Designing an antibody Fv against a Streptomyces DUF4262 domain-containing protein

This site mixes acidic and basic side chains with prolines and tryptophans, many of them in loops. A binder must cover the greasy rings while accommodating both kinds of charge beside them. All structures and binding outcomes here come from computer prediction, not experiment.

Target: MVTVPPDEEGPGFAYTVGLWHSFRTPEVAMFGLDIHVMRTCLNTLGQRAAQGRTLSDGQRCTDVIAHHSLALKAVDPRWHRTFFGSAISFYRRPPFPVLEAVWPDREGHYLWQDESGHSYRKSQPWLWLEPAEHPVGVWTTPL

Starting design: VH: EVQLQESGPSLVKPSQTLSLTCSVTGDSITSNSWSWIRKFPGNKLEYMGYIAFSGRARYHPSLKSRISITRDTSKNQHYLQLSSVTTEDTATYYCANRYAEYWGEGTLVTVSA VL: DIVLTQSPATLSVTPGDSVSLSCRASQSIGFMLHWYQQKSHESPRLLIKYGTQLMSGIPSRFSGSGSGTDFTLSINSVETEDFGMYFCQQVWSPPHTFGGGTKLEIK

The two are predicted to dock like this:
């Protein structure tokens, strides 16, 4: 498990390293919540994968966060160098599959729904979009 | 699970506009980008274009003057229109997501007088 | 546009043979290549994503290799259900073009 705390450049995030190696299920990344909460969510998803519940793009995962589902979205590998350095070091040769676990706002609306709030939308990147098509903002600011 | 289904007429006359619908179930079309791909007689595949989650469409340059990809988010559908068709547009038309990881069943469209 | 050249156009084999199908890109595309199988009267099925990632539910006799401009799909011990068309697709940059296909047929 890798965790990156929030800083001036953006919200914190966490991701797994080893699920693909050990269980042939994608690594999972999560953004924009408290680091401890994200670690717990990713550990829960990782335990499900280890028990044979393969994680895949398009799934909705219940009973990981209270009252809502996580939406799993396949990460475009053009983002690997931006966020997943420890996974690159572990696997040595890209690509390795990664899913983003997207959490909804308090009302149950996701990033792509018109009802979702502006500040909520900044909490999570759209990593299933390649960088060139991602909305400009905190996630696409040059180093 | 995400599912895609094409619908529309199977026969279109030359010079008319081919119009097809892709119905998406299992996810919102605003969460992804959706494409149209066709397979010609002789087993050649052509990526025709896509509509992004934002509603912006991008087209293969060879089709740019005659193609339109649009959507209706309330119906969770996206649409292909291909104008001024000829018999060379006879193909099986598929809808898919942007990188063709999920495919519809396809619909054969014949362009014939 | 990035051109993908698949060779051979046709492979005639006996079940049990092992085969390799080639896809060559007109410019480097890194690992950004998908492989599809299409049997008669079916939609294409994604076999391998990003050069080497075997999709869930695809038999382990299928494997992908290569990067840059030269890619290979290998089938170890072909089974009768494997006959059909095989296509590569580049997903490096739009338009995400397809190769011309390789027909795998029974000898």
């Amino acid at each position: 498990m890798v965790t990156v705390p929030p800083d001036e450049e953006g919200p914190g995030f966490a991701y797994t390293v080893g699920l693909w190696h050990s269980f042939r299920t994608p690594e999972v990344a999560m953004f924009g919540l408290d680091i401890h909460v994200m670690r717990t969510c990713l550990n829960t998803l990782g335990q499900r994968a280890a028990q044979g519940r393969t994680l895949s793009d398009g799934q909705r995962c219940t009973d990981v966060i209270a009252h809502h589902s996580l939406a799993l979205k396949a990460v475009d590998p053009r983002w690997h160098r931006t966020f997943f350095g420890s996974a690159i070091s572990f696997y040595r040769r890209p690509p390795f599959p990664v899913l983003e676990a997207v959490w909804p706002d308090r009302e149950g609306h996701y990033l792509w729904q018109d009802e979702s709030g502006h500040s909520y939308r900044k909490s999570q990147p759209w990593l299933w979009l390649e960088p060139a098509e991602h909305p400009v903002g905190v996630w696409t600011t040059p180093l | 699970e995400v599912q895609l289904q094409e619908s529309g007429p199977s026969l279109v006359k030359p010079s008319q506009t081919l119009s097809l619908t892709c119905s998406v179930t299992g996810d919102s079309i605003t969460s992804n980008s959706w494409s149209w791909i066709r397979k010609f007689p002789g087993n050649k595949l052509e990526y025709m274009g896509y509509i992004a989650f934002s509603g912006r469409a991008r087209y293969h340059p060879s089709l740019k003057s005659r193609i339109s990809i649009t959507r209706d988010t309330s119906k969770n559908q996206h649409y292909l229109q291909l104008s001024s068709v000829t018999t060379e547009d006879t193909a099986t038309y598929y809808c898919a997501n942007r990188y063709a990881e999920y495919w519809g069943e396809g619909t054969l469209v014949t362009v014939s007088a | 546009d990035i051109v993908l050249t698949q060779s051979p156009a046709t492979l005639s084999v006996t079940p049990g043979d092992s085969v390799s199908l080639s896809c060559r890109a007109s410019q480097s595309i890194g690992f950004m290549l998908h492989w599809y199988q299409q049997k008669s009267h079916e939609s294409p099925r994604l076999l391998i994503k990003y050069g080497t990632q075997l999709m869930s539910g695809i038999p382990s006799r299928f494997s992908g290799s290569g990067s840059g401009t030269d890619f290979t799909l290998s089938i170890n011990s072909v089974e009768t259900e494997d006959f059909g068309m095989y296509f590569c697709q580049q997903v490096w940059s739009p338009p995400h073009t397809f190769g011309g296909g390789t027909k795998l047929e029974i000898k």

H: and L: mark the binder's heavy and light chains, each numbered sequentially, and unprefixed residues belong to the target. Each mutant is built on and compared with the best design so far, initially the starting design.

1. Are H:S28K and L:V91S likely to make the binder stickier? Prediction: no, likely less sticky. In CDR-H1, H:Lys28 rests against Trp112, which the serine only grazed. In CDR-L3, L:Ser91 keeps the backbone hydrogen bond to Arg78, and elsewhere H:Phe53 gains contact with Glu133. These contacts do not explain the decline.

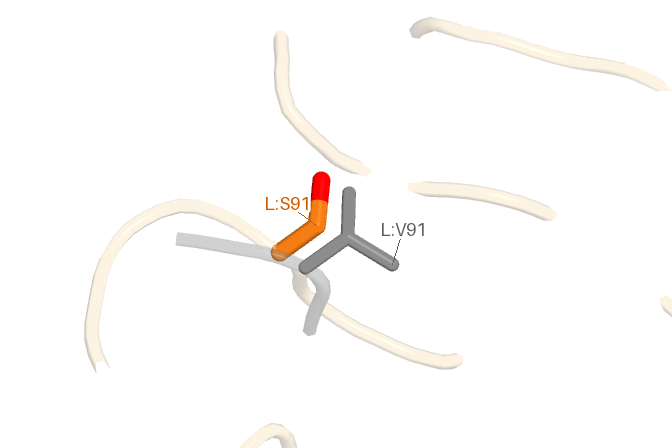
L:V91S, with no target residue near enough to draw; close-ups show old side chains in gray, new ones in orange and target residues in blue. These views use one predicted model apiece and draw its polar contacts as dashes; the text follows the consensus of the predictions, so the two can differ.

2. Is binding lost with L:Y50M and L:W92Y? Prediction: yes, it declines sharply, and the mutant cannot be placed reliably. L:Tyr50 in CDR-L2 lay against Pro77 and Pro95, while L:Trp92 bonded to Arg78 through its backbone. Flat aromatic rings stack well on proline, so flexible methionine may be a poor replacement.

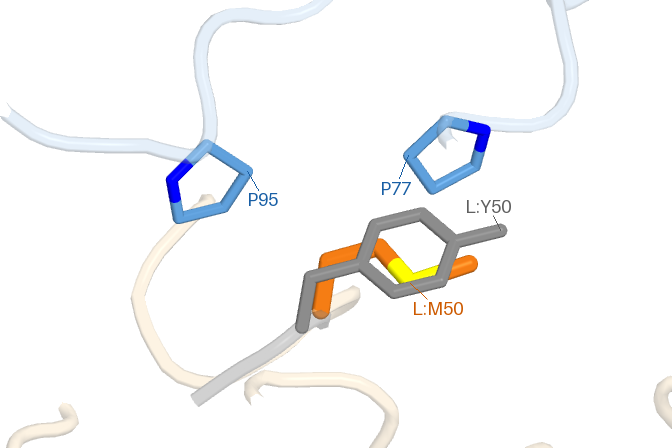
L:Y50M beside Pro77 and Pro95.

3. True or false: H:D27N and H:F53L weaken binding. Prediction: true, it becomes much weaker, with no dependable binding geometry. Neutral asparagine cannot keep H:Asp27's salt bridge to Lys73. Leucine offers less surface than H:Phe53, which covered Trp126, Leu129 and Pro135 from CDR-H2. Either loss could matter.

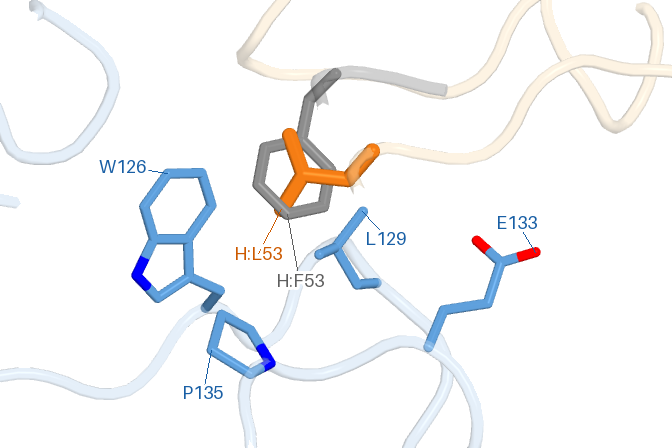
H:F53L with Trp126, Leu129, Glu133 and Pro135.

4. Are H:T30V and H:S33P likely to make the binder stickier? Prediction: no, likely far less sticky, with its placement uncertain. H:Thr30 hydrogen-bonded to the Trp112 backbone, and valine lacks its hydroxyl. H:Ser33 only brushed Leu129, but proline there might distort CDR-H1.

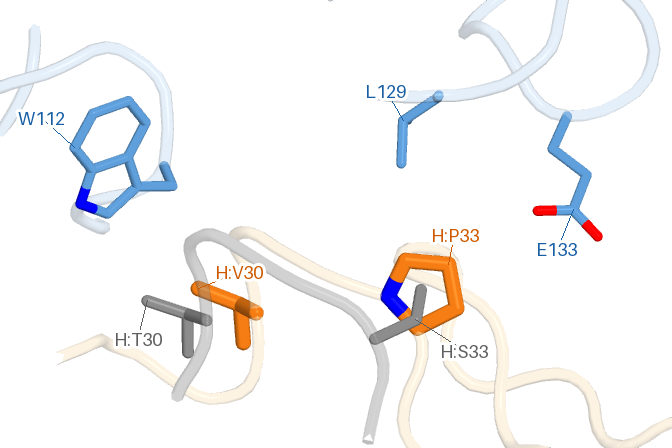
H:T30V and H:S33P near Trp112, Leu129 and Glu133.

5. Is binding lost with H:R98K, L:Y50F and L:S93V? Prediction: yes, it declines. In CDR-H3, H:Lys98 keeps arginine's salt bridge to Glu133 and adds one to Glu130. L:Phe50 still covers Pro77 and Pro95, and neither residue at L:93 makes a lasting contact. The contacts leave this drop unexplained.

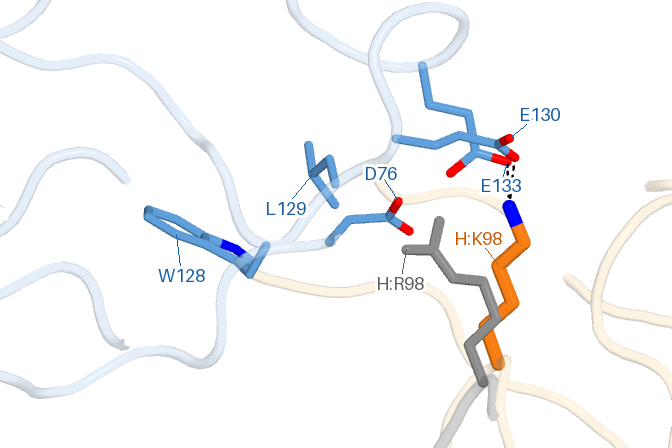
H:R98K among Asp76, Trp128, Leu129, Glu130 and Glu133.

6. True or false: L:M32E, L:Y50N and L:S93G weaken binding. Prediction: true, it becomes far weaker, and no clear complex emerges. L:Met32 in CDR-L1 leaned on Pro77 and Arg78, L:Tyr50 covered the prolines, and L:Ser93 had no steady partner. Polar replacements probably suit the proline surface poorly, even with Arg78 near the glutamate.

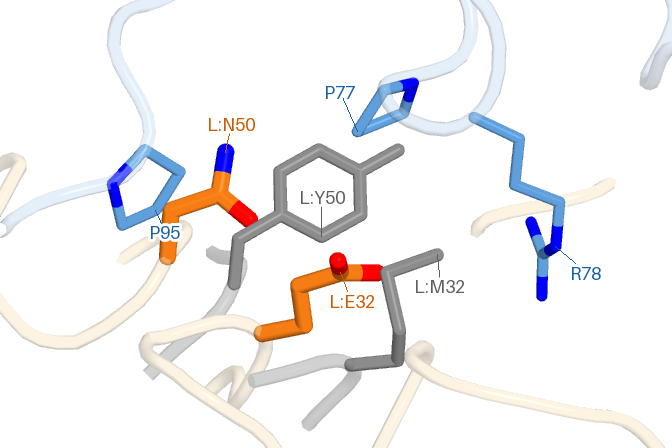
L:M32E and L:Y50N with Pro77, Arg78 and Pro95.

7. Are H:Y50L and L:Y50R likely to make the binder stickier? Prediction: no, likely much less sticky, without a trustworthy fit. H:Tyr50 in CDR-H2 both touched and hydrogen-bonded to Glu133, a bond leucine's side chain cannot make. L:Arg50 would replace the ring over Pro77 and Pro95 with a charge.

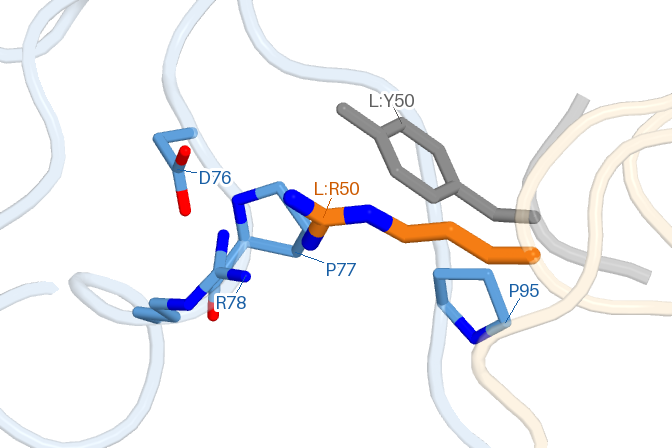
L:Y50R overlaid on the earlier design's pose, near Asp76, Pro77, Arg78 and Pro95.

8. Is binding lost with H:Y99L and L:Y50V? Prediction: yes, it falls steeply, and the arrangement becomes doubtful. H:Tyr99 only skimmed Asp76, Arg78 and Glu130, and leucine offers these charges no partner. Short L:Val50 probably cannot span both prolines as tyrosine did.

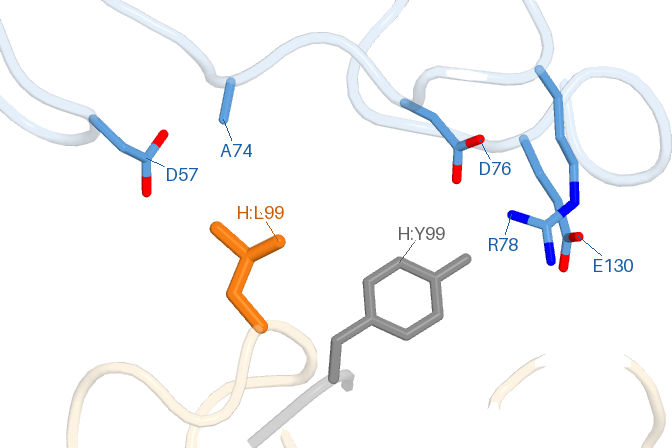
H:Y99L overlaid on the earlier design's pose, near Asp57, Asp76, Arg78 and Glu130.

9. True or false: H:S31V and H:Y50K weaken binding. Prediction: true, it becomes much weaker, with no convincing docking. H:Ser31 hydrogen-bonded to Lys73, touched Trp112 and bonded to Trp128 through its backbone, so branched valine may crowd this spot. H:Lys50 could in principle pair with Glu133, but lacks the ring that rested on it.

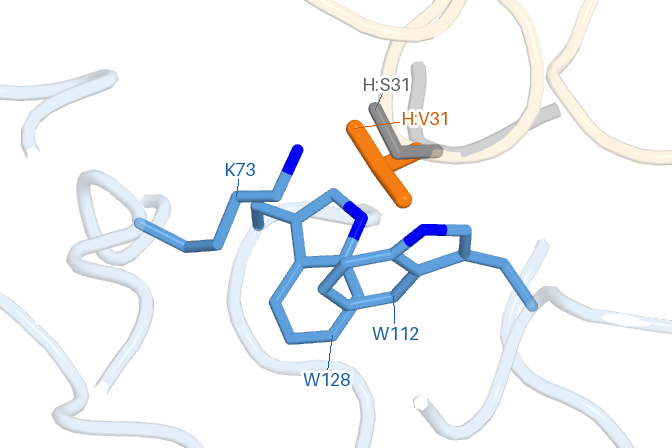
H:S31V overlaid on the earlier design's pose, with Lys73, Trp112 and Trp128.

10. Are H:Y99R and L:M32Y likely to make the binder stickier? Prediction: yes, likely stickier. Where tyrosine made only glancing contacts, H:Arg99 forms a salt bridge with Asp76 and a hydrogen bond to the Trp128 backbone. L:Tyr32 lies against Arg78 but gives up Pro77. A positive charge plausibly suits the acidic surroundings of H:99, though either substitution could drive the gain. Both are carried forward.

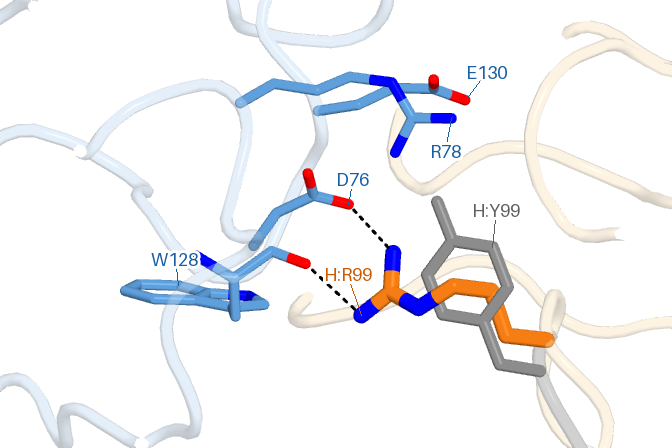
H:Y99R with Asp76, Arg78, Trp128 and Glu130.

11. Is binding lost with H:D27W and H:R58F? Prediction: yes, it declines. H:Trp27 trades the Lys73 salt bridge for packing against Asp57 and Gly58. H:Phe58 loses arginine's faint contact with Glu133, and H:Tyr50's hydrogen bond to that glutamate disappears. The added packing apparently cannot repay the polar losses.

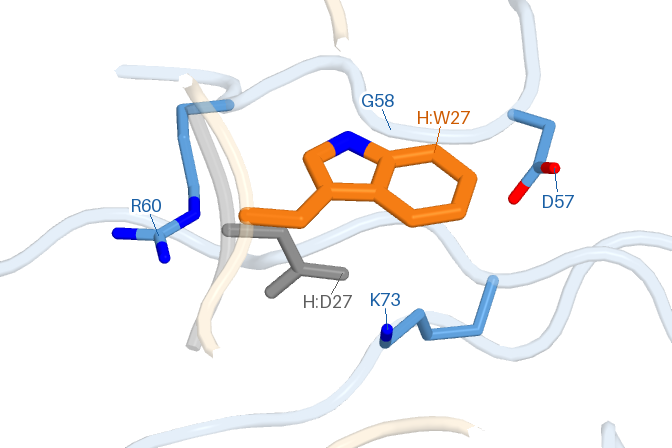
H:D27W with Asp57, Gly58, Arg60 and Lys73.

12. True or false: L:F31L and L:Y50I weaken binding. Prediction: true, it becomes far weaker, with no settled position. L:Phe31 in CDR-L1 covered Pro77, Pro94 and Pro95, alongside L:Tyr50. Both replacements remain hydrophobic, which suggests that the prolines need ring shape as well as greasiness.

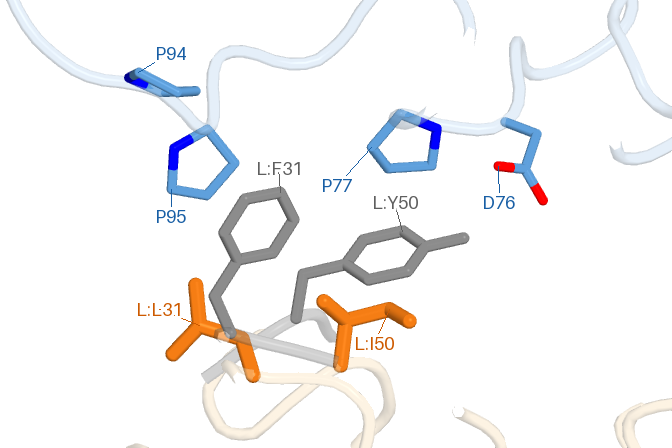
L:Y50I and L:F31L with Asp76, Pro77, Pro94 and Pro95.

13. Are H:F53W, L:Y50M and L:Q53E likely to make the binder stickier? Prediction: no, likely far less sticky, and the complex is poorly defined. Tryptophan may be too bulky where H:Phe53 met Trp126, Leu129 and Pro135, and methionine again removes the L:Tyr50 ring. L:Gln53 touched Pro95 and Pro97 and hydrogen-bonded to the Pro95 backbone, whereas charged glutamate has no side-chain donor.

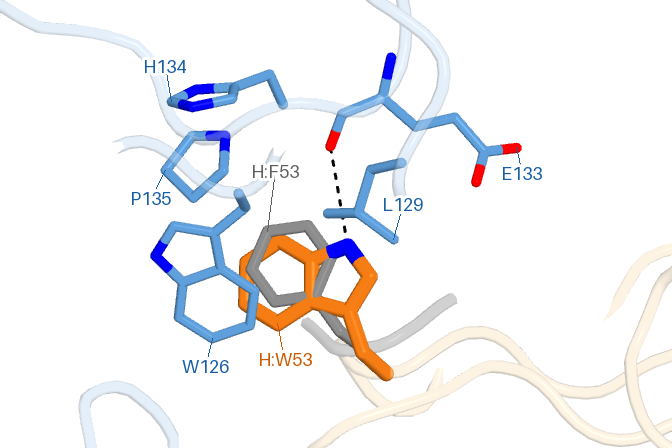
H:F53W with Trp126, Leu129, Glu133, His134 and Pro135.

14. Is binding lost with H:A52L and L:F31S? Prediction: yes, it drops greatly, leaving no credible binding mode. H:Ala52 sat at the fringe of Glu133, where leucine may not fit. Small, polar L:Ser31 would leave uncovered the prolines that phenylalanine shielded.

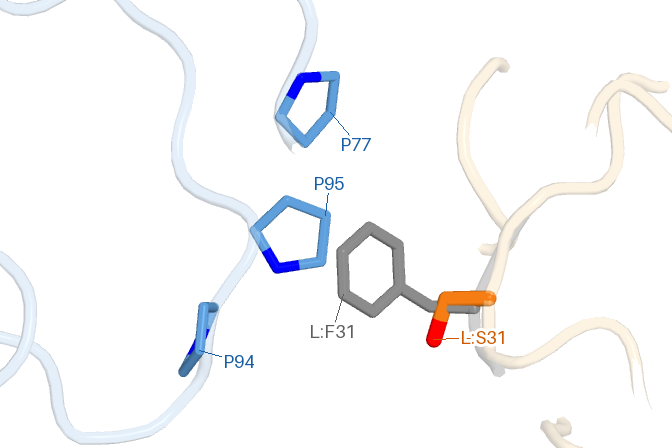
L:F31S beside Pro77, Pro94 and Pro95.

15. True or false: H:R98D, H:Y102E and L:V91H weaken binding. Prediction: true, it becomes much weaker. H:Asp98 loses arginine's contacts with Glu130 and Glu133, and H:Glu102 replaces a hydrogen bond to Asp57 with a like charge. H:Arg99 shifts to Asp57, leaving Asp76 and Trp128, while L:His91 keeps the backbone bond to Arg78. Repulsion between acids is the likely cause.

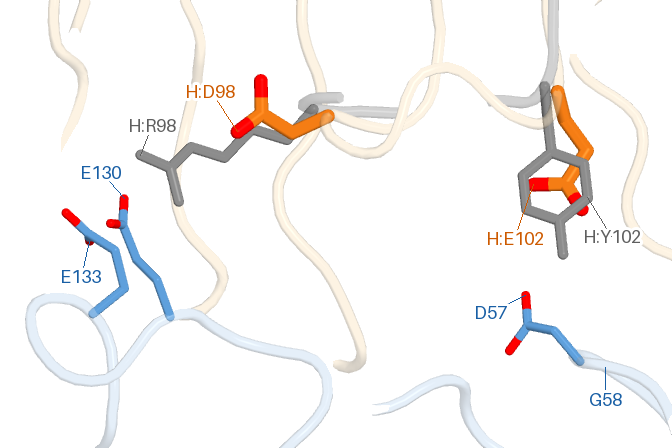
H:R98D and H:Y102E with Asp57, Gly58, Glu130 and Glu133.

16. Are L:Q53I and L:W92H likely to make the binder stickier? Prediction: yes, likely stickier. L:Ile53 gives up glutamine's hydrogen bond but keeps Pro95 and Pro97 and also reaches Trp20 and Phe96. L:His92 preserves the backbone bond to Arg78. Fuller coverage of a nonpolar patch is a plausible explanation, although neither substitution is tested alone. Both are kept.

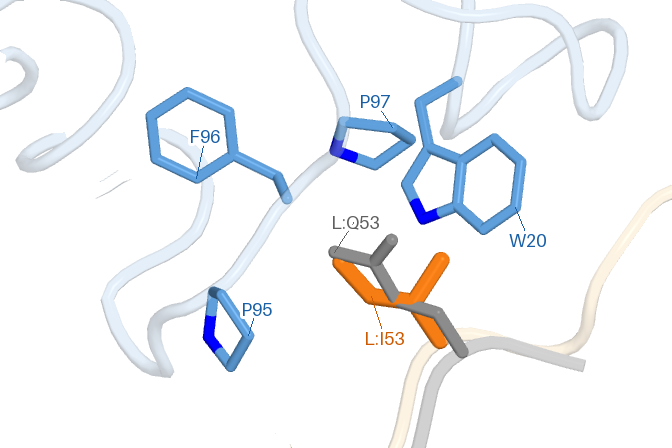
L:Q53I with Trp20, Pro95, Phe96 and Pro97.

17. Is binding lost with H:S31A, H:N32D and H:F53Y? Prediction: no, it is gained. H:Ala31 drops the Lys73 hydrogen bond but retains Trp112 and Trp128. H:Asp32, like asparagine, only grazes Trp128 and Leu129, and H:Tyr53 keeps phenylalanine's partners. Elsewhere H:Asp27 gains a salt bridge to Arg60, H:Arg98 loses Glu133, and H:Arg99 swaps Asp76 for Asp57 while nearing the like charge of Lys73. These mixed changes single out no cause. All three substitutions are kept.

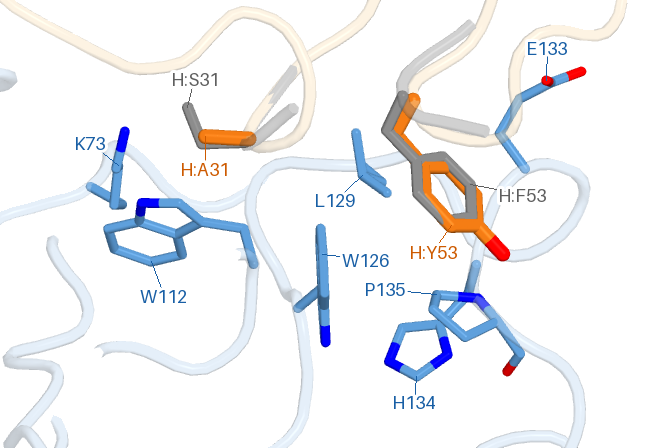
H:F53Y and H:S31A with Lys73, Trp112, Trp126, Leu129, Glu133 and Pro135.

The best design overall is mutant 17, which also carries the substitutions of mutants 10 and 16. It is predicted to bind far better than the starting design, with a confidently modelled interface.

Final design: VH: EVQLQESGPSLVKPSQTLSLTCSVTGDSITADSWSWIRKFPGNKLEYMGYIAYSGRARYHPSLKSRISITRDTSKNQHYLQLSSVTTEDTATYYCANRRAEYWGEGTLVTVSA VL: DIVLTQSPATLSVTPGDSVSLSCRASQSIGFYLHWYQQKSHESPRLLIKYGTILMSGIPSRFSGSGSGTDFTLSINSVETEDFGMYFCQQVHSPPHTFGGGTKLEIK

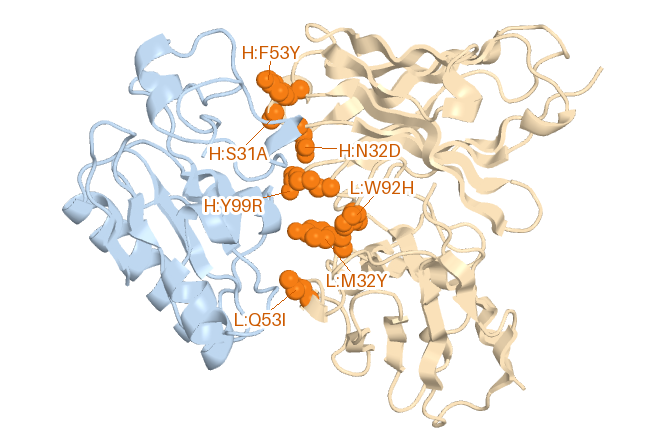
The final complex, with the target pale blue, the binder pale orange and side chains that differ from the start as orange spheres.

What does this target want? Because substitutions come in groups, each preference is an inference. On the light chain, the predictions favor aromatic rings at L:31 and L:50 over the Pro77 and Pro95 patch, isoleucine at L:53 toward Trp20 and Phe96, and tyrosine at L:32 against Arg78. L:91 and L:92 hold Arg78 through their backbones, with valine and histidine in the best design.

On the heavy chain, they favor arginines at H:98 and H:99 facing Glu130 and Asp57, and aspartate at H:27 facing Arg60 and Lys73. Hydroxyl-bearing H:Thr30, H:Tyr50 and H:Tyr102 supply hydrogen bonds to the Trp112 backbone, Glu133 and Asp57. H:31 appears to need a small side chain, and H:53 a six-membered aromatic ring against Trp126, Leu129 and Pro135.

The predictions disfavor stripping the rings from the proline patch, removing the charge at H:27, and placing acids at H:98 and H:102 opposite the target's own.